# Nanobody variants against a MerR family transcriptional regulator

The target is a MerR family transcriptional regulator from Micrococcales, possibly a single domain of the full protein. The site is a largely helical surface with a short loop, where leucines sit among serines, threonines and charged residues.

Target sequence: MYAISVAAELVGTGQQNLRLYERKGLLEPGCTEGGTRRYSEEDLVTLRRIAELLAQGLNLSGISLVLSLETENTALKNELTHHRARTSTQRRPRADTNADTRGPPQT

Starting nanobody (VHH): QLQLVESGGGLVQAGGSMRLSCAASRNIYFRAMGWHRQAPGKQRELVAKIQLDHTYYADSVKGRFTISRDNTKNTVYLQMNSLKVEDTAVYYCAAYRVSRPEYHWGQGTQVTVSS

Predicted starting complex, target first:
């Protein structure tokens, strides 16, 4: 976990941008009980991806769509791998029609 | 720490209308938001999804349901018209995480359509 100043330095982005991205919902950093932001390794990956997409000429709206699609694609790939492993045991998993592998909580 | 609170569910006669609301505790402007439902004995299914101005609807509800949002209130709506008994389910609000596979879920609200 990284403080905001360290995260900003590691990705070469201003701290104001990290705050903007959180405010707009592009990031969900962790918080201490005192409200201090903490950035994970996954947050750094996301921040570097945002920087890369900005350099390609996307605005934040376009970046939000790309990140959502990339996240959904990764989830589908993981579900496909899990489905293949389960079919080798004669169990047929039920696939959701919307490709959503995460249903709402049952409990 | 995004929290979602659904409201607006209840009992309605077939052919009736109902509007569900989902209030978010944080800004949802760039976030994909959705409504899922789970009928008794069935798996959960996506009903409608919205991100920016893009919407998606399951075929079973297309033309009858409308997803919308008010960014000034951080609230997502599901307007349900021409309700059928088959629409009876627990309806869940979902906030899709932009860079993570986990969803934020509301507690669910029961919709019961009587004939």
């Amino acid at each position: 976990m990284y403080a905001i100043s360290v995260a900003a330095e590691l990705v070469g982005t201003g701290q104001q941008n990290l705050r903007l991205y959180e405010r707009k919902g592009l990031l969900e950093p962790g918080c201490t009980e005192g409200g201090t932001r903490r950035y994970s390794e996954e947050d750094l990956v996301t921040l570097r991806r945002i920087a890369e997409l900005l350099a390609q000429g996307l605005n934040l709206s376009g970046i939000s769509l790309v990140l959502s699609l990339e996240t959904e694609n990764t989830a589908l790939k993981n579900e496909l791998t899990h489905h293949r492993a389960r079919t080798s045991t004669q169990r047929r998993p039920r696939a959701d029609t919307n490709a959503d592998t995460r249903g709402p909580p049952q409990t | 720490q995004l929290q979602l609170v659904e409201s607006g569910g209840g009992l309605v006669q077939a052919g009736g209308s109902m509007r569900l609301s989902c209030a978010a505790s944080r800004n949802i402007y760039f976030r994909a938001m959705g409504w899922h439902r789970q009928a008794p004995g069935k798996q959960r299914e996506l009903v409608a999804k919205i991100q920016l101005d893009h919407t998606y609807y399951a075929d079973s509800v297309k033309g009858r349901f409308t997803i919308s949002r008010d960014n000034t209130k951080n609230t997502v709506y599901l307007q349900m018209n021409s309700l059928k008994v088959e629409d009876t389910a627990v309806y869940y609000c979902a906030a899709y995480r932009v860079s993570r596979p986990e969803y934020h879920w509301g507690q669910g609200t029961q919709v019961t359509v009587s004939s």

All structures and outcomes here come from computed interfaces, and none has been checked by experiment. Numbering runs sequentially along each chain and follows no antibody scheme.

In the starting model, the nanobody's first binding loop, CDR1, lies by target loop G25 to E28. CDR2 meets the helix carrying target S61 to E72, and CDR3 reaches toward target E42 to T46. Each variant is compared with the parent sequence, the best design up to that point. Residues belong to the nanobody unless marked as the target's.

1. Q51->I, V98->T and P101->L together give a predicted loss. In the parent sequence, Q51 in CDR2 hydrogen-bonds to target S68 and the backbone of target S64. In CDR3, V98 rests against target L26 and L67, while P101 only grazes the surface. The variant cannot be placed reliably, and no single change can be blamed.

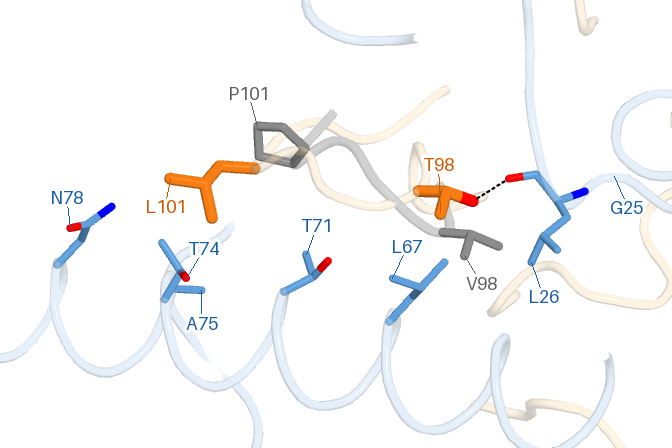
V98->T and P101->L near target L26, L67 and T71, with old side chains in gray, new ones in orange and target residues in blue. Here and below, any dashes link polar atoms that lie close in one sampled model; the description keeps to bonds found in a majority of the models.

2. With F30->N, R31->L and K49->E, predicted affinity falls sharply. In CDR1, F30 nestles among target K24, L26, L60, S61 and S64, and R31 forms a salt bridge with target E28. K49 in CDR2 pairs with target E72. The variant has no dependable bound model. Losing a nonpolar ring, removing a charge and reversing another could each contribute.

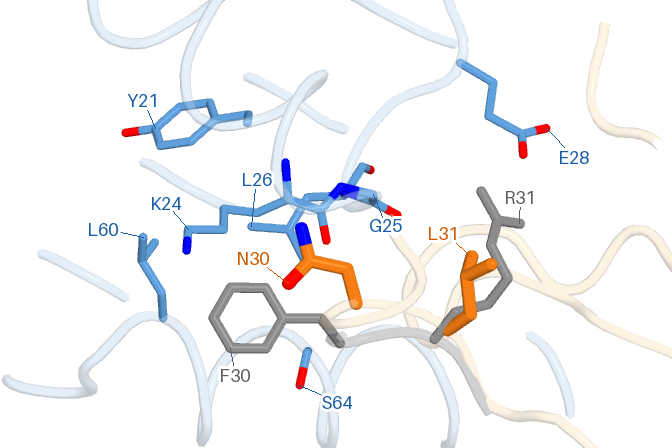
F30->N and R31->L, laid onto the parent's pose, near target K24, L26, E28 and L60.

3. P101->T leaves predicted affinity about level and is not kept. The proline brushes target T71 and R102, and threonine finds no lasting partner. CDR1 picks up contacts with target R23 and K24, without evident benefit.

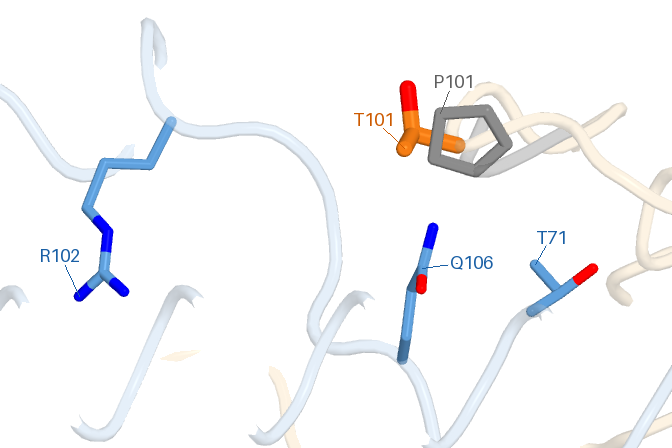
P101->T with target T71, R102 and Q106.

4. The combination F30->N, P101->K and Y103->P is strongly disfavored by the calculation. It removes the F30 ring from the patch around target L26 and L60, and the Y103 ring from target R102. No clear binding mode emerges. F30->N is a suspect because variant 2 shares it, but neither variant isolates it.

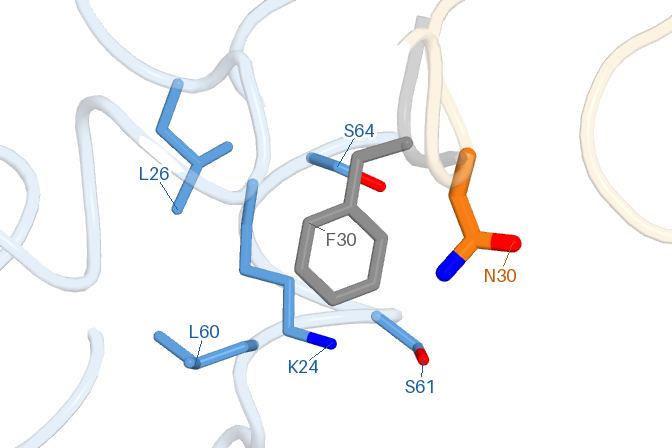
F30->N, laid onto the parent's pose, among target K24, L26, L60, S61 and S64.

5. E102->D makes little predicted difference, so the parent sequence stands. Neither acid holds a steady contact from this CDR3 position, which probably explains why shortening the side chain is tolerated.

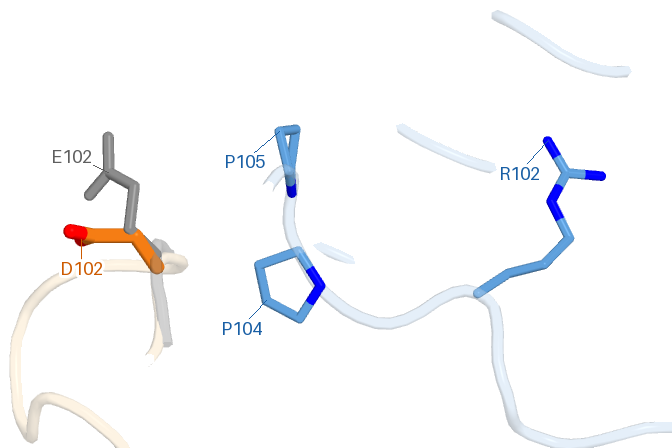
E102->D with target R102, P104 and P105.

6. F30->D brings a large predicted loss. Phenylalanine covers target L26 and L60, whereas the aspartate variant cannot be positioned with confidence. A charged group is costly to strip of water, and these leucines would offer it no compensating partner.

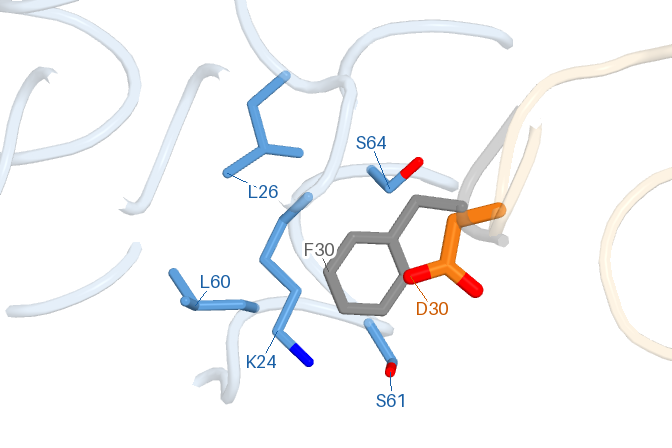
F30->D among target K24, L26, L60, S61 and S64.

7. With F30->Q, predicted affinity falls. The placement is again uncertain, although the penalty is smaller than for aspartate. Glutamine is longer and uncharged, but its polar amide is probably still a poor match for the leucines that the ring covers.

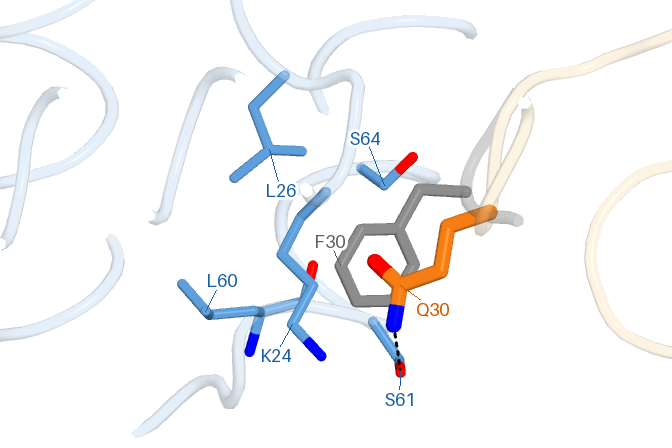
F30->Q beside target K24, L26, L60, S61 and S64.

8. F30->L is about neutral in the calculation and is not adopted. Leucine touches the same target residues as phenylalanine: K24, L26, L60, S61 and S64. Set beside the polar replacements, this suggests that position 30 needs nonpolar bulk, with or without an aromatic ring.

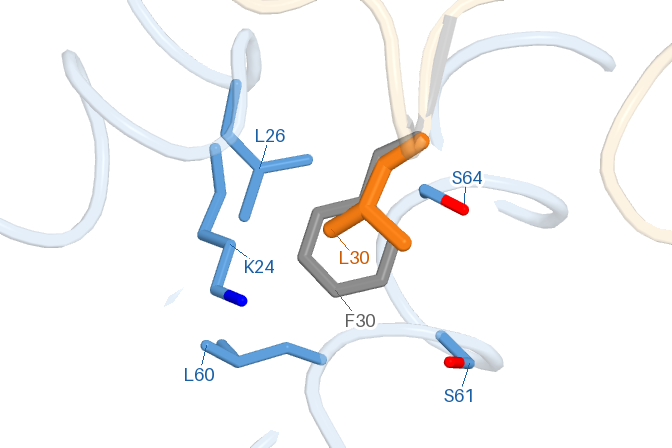
F30->L with target K24, L26, L60, S61 and S64.

9. Q51->S produces a steep predicted loss. Glutamine lies against target L65 while hydrogen-bonding to target S68 and the backbone of target S64. The variant yields no trustworthy pose. Serine can form hydrogen bonds too, but is probably too short to reach these partners.

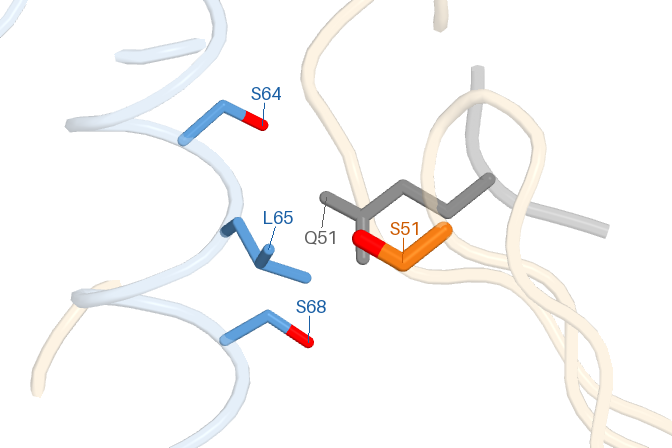
Q51->S facing target S64, L65 and S68.

10. Q51->L is disfavored by the calculation. Leucine keeps the contact with target L65 but loses the hydrogen bonds, and as the nanobody shifts, V98 leaves target L67. Retained packing may explain why leucine costs less than serine. Glutamine appears to supply both reach and a polar tip.

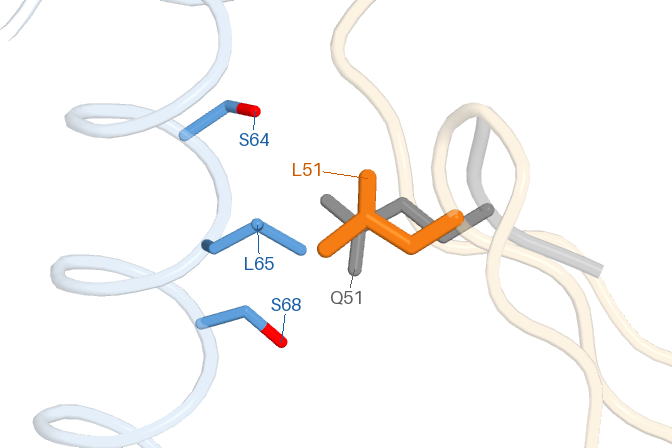
Q51->L facing target S64, L65 and S68.

11. Y96->V, S99->A and R100->Y leave predicted affinity roughly unchanged and are not carried forward. R100's salt bridges with target E42 and D43 give way to tyrosine packing on the former and hydrogen-bonding to the latter. A99 still touches target T46, trading the hydrogen bond there for one from its backbone to target T71. Position 96 stays unengaged. The pose moves, and new contacts may offset those lost.

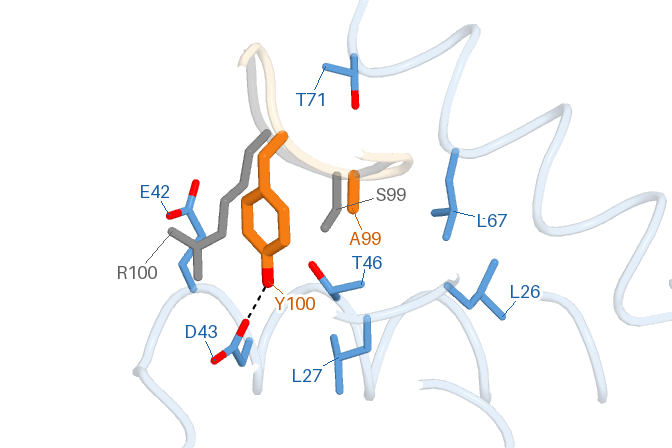
R100->Y and S99->A near target E42, D43, T46 and T71.

12. R97->N gives a predicted gain and enters the parent sequence. A salt bridge from CDR3 to target E28 becomes a hydrogen bond. Meanwhile Y29 settles against target K24, F30 forms a backbone hydrogen bond with that residue, and V98 reaches target S64. Since R31 already pairs with target E28, a smaller neutral neighbor may fit more easily. The target K24 contacts also appear in variants 3 and 11, so they alone are unlikely to explain the gain.

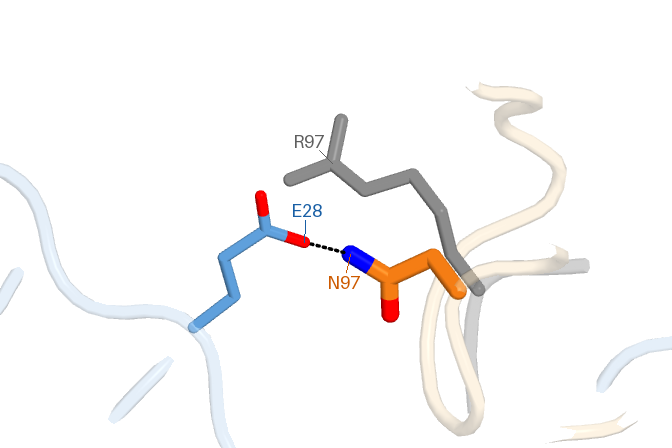
R97->N beside target E28.

13. With Q51->P, predicted affinity drops steeply. No reliable complex is modelled. Proline lacks the amide that bonds to target S64 and S68, and its ring may also distort the CDR2 backbone.

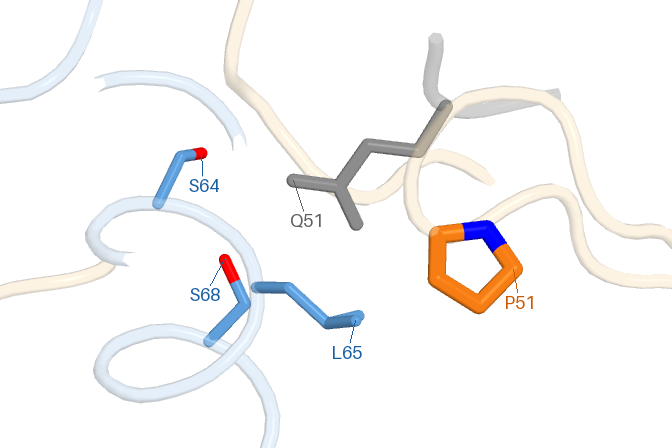
Q51->P facing target S64, L65 and S68.

14. Y96->L, V98->T and Y103->P are together favored by the calculation, and all pass into the parent sequence. The pose shifts, and L96 lies against target S68 and E72, where tyrosine had no steady contact. Position 98 leaves the helix around target L67 for target L26, L27 and E28, hydrogen-bonding to the backbone of the last. P103 gives up tyrosine's contacts with target G103 and P104, and R100 loses its salt bridge to target E42. The new CDR3 arrangement seems to outweigh these losses, but no single change earns the credit. V98->T also occurs in the disfavored variant 1, so the accompanying changes matter.

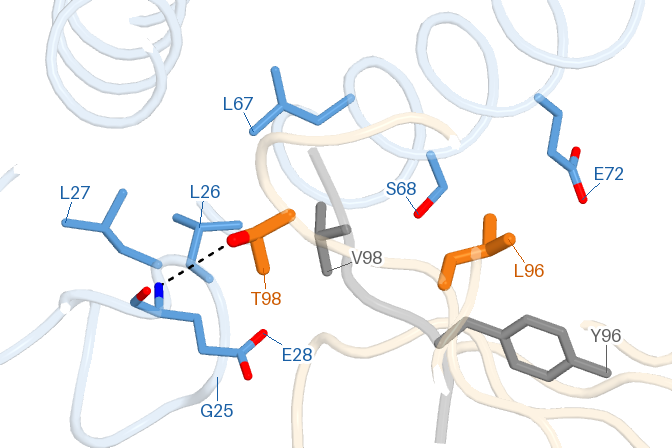
V98->T and Y96->L with target L26, L27, E28, L67, S68 and E72.

15. L52->Y results in a large predicted loss. This CDR2 leucine sits against target S61 and L65, and the tyrosine variant has no convincing placement. Its longer, rigid side chain may not fit so close to the helix.

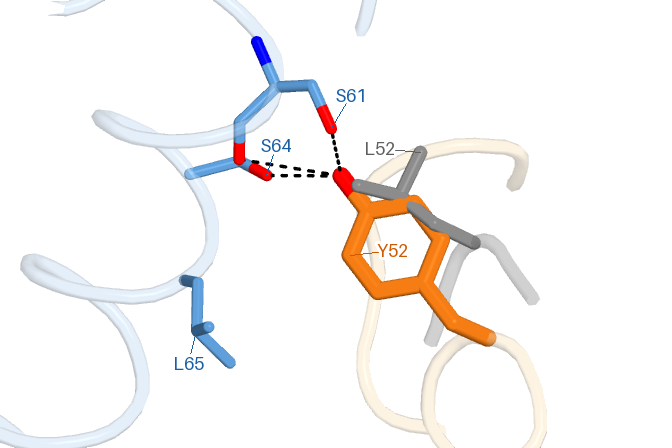
L52->Y next to target S61, S64 and L65.

16. R31->L is heavily disfavored by the calculation. Arginine forms a salt bridge with target E28 and a hydrogen bond to the backbone of target G25, whereas leucine merely touches that glycine. The nanobody moves, and T98 loses part of its hold on target L27 and E28 while gaining a bond to the backbone of target L26. Arginine's charged tip probably helps align the binder on this loop.

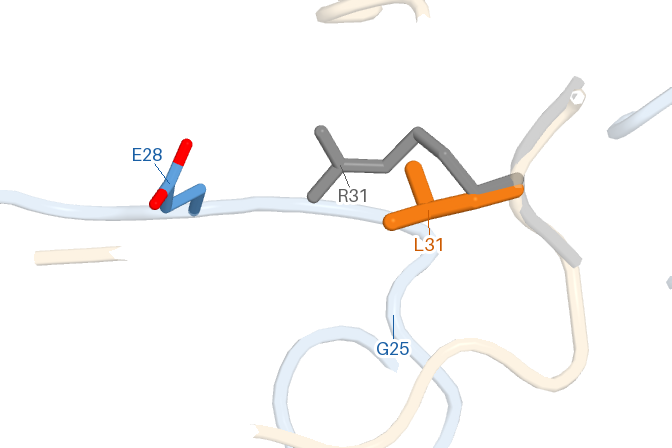
R31->L beside target G25 and E28.

17. With P103->Y, predicted affinity rises, and the variant becomes the parent sequence. Proline has no steady partner, while the restored tyrosine hydrogen-bonds to target E72, and P101 gains a contact with target T74. Before variant 14 this tyrosine lay by target G103 and P104, so the rearranged CDR3 appears to give it a different job.

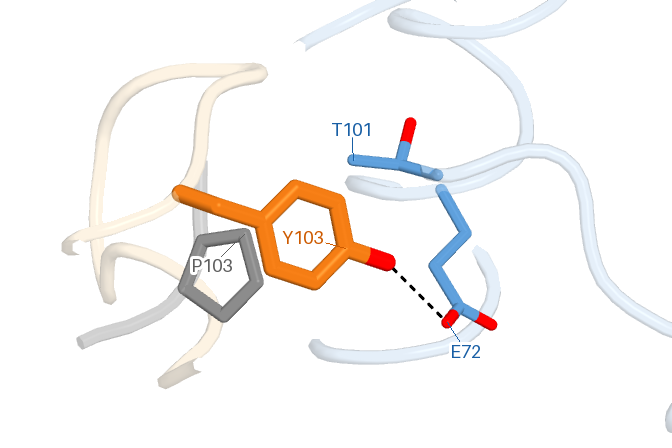
P103->Y with target E72 and T101.

18. R31->W causes a severe predicted loss. Tryptophan cannot replace the salt bridge to target E28, and the bound arrangement becomes uncertain. Together with the leucine result, this suggests that bulk is no substitute for arginine's charge and hydrogen bonding.

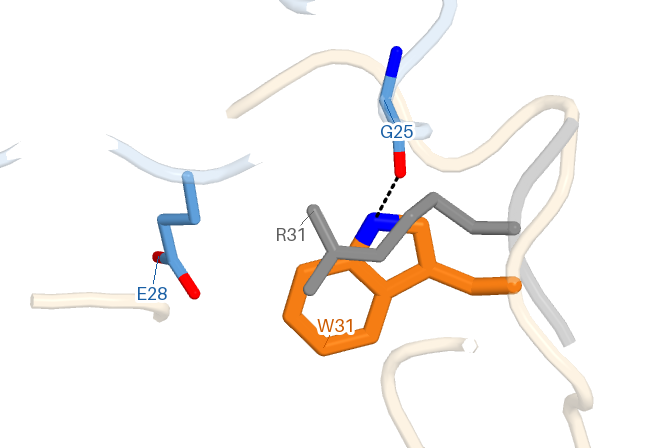
R31->W beside target G25 and E28.

19. R100->K has little effect on predicted affinity, and arginine stays. In this parent sequence, R100 only skims target E42 and T71. Lysine rests against target E42 and keeps the positive charge, a mild change at what now seems a peripheral position.

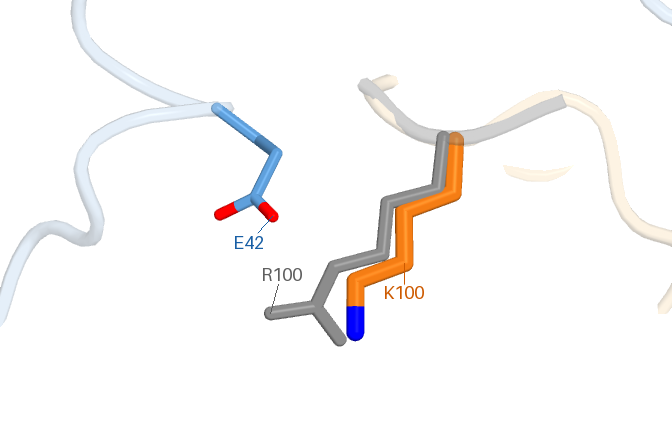
R100->K next to target E42.

The best design is variant 17, which differs from the start by Y96->L, R97->N and V98->T. It shows a large predicted gain over the start, and its interface is modelled with confidence.

Final sequence: QLQLVESGGGLVQAGGSMRLSCAASRNIYFRAMGWHRQAPGKQRELVAKIQLDHTYYADSVKGRFTISRDNTKNTVYLQMNSLKVEDTAVYYCAALNTSRPEYHWGQGTQVTVSS

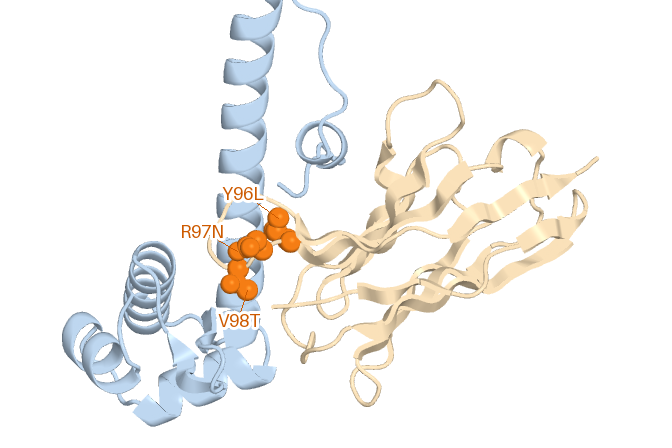
The whole final complex, with the target in pale blue, the nanobody in pale orange and side chains that differ from the start as orange spheres.

Against this target, the predictions favor a nonpolar anchor flanked by well-placed polar groups. Position 30 suits phenylalanine or leucine against target L26 and L60, and position 31 suits arginine paired with target E28. Along the helix, glutamine at 51 combines packing on target L65 with hydrogen bonds to target S64 and S68, and leucine fits beside it at 52. K49 pairs with target E72, though it is never changed alone.

In CDR3, the calculation favors a small neutral amide at 97, and leucine at 96 together with threonine at 98, which meet the target's helix and loop respectively. In that setting it prefers tyrosine at 103, bonded to target E72. Positions 100 to 102 tolerate the single changes tried. The predictions argue against polar or acidic residues at 30, uncharged bulk at 31, short or nonpolar side chains or proline at 51, and a large ring such as tyrosine's at 52.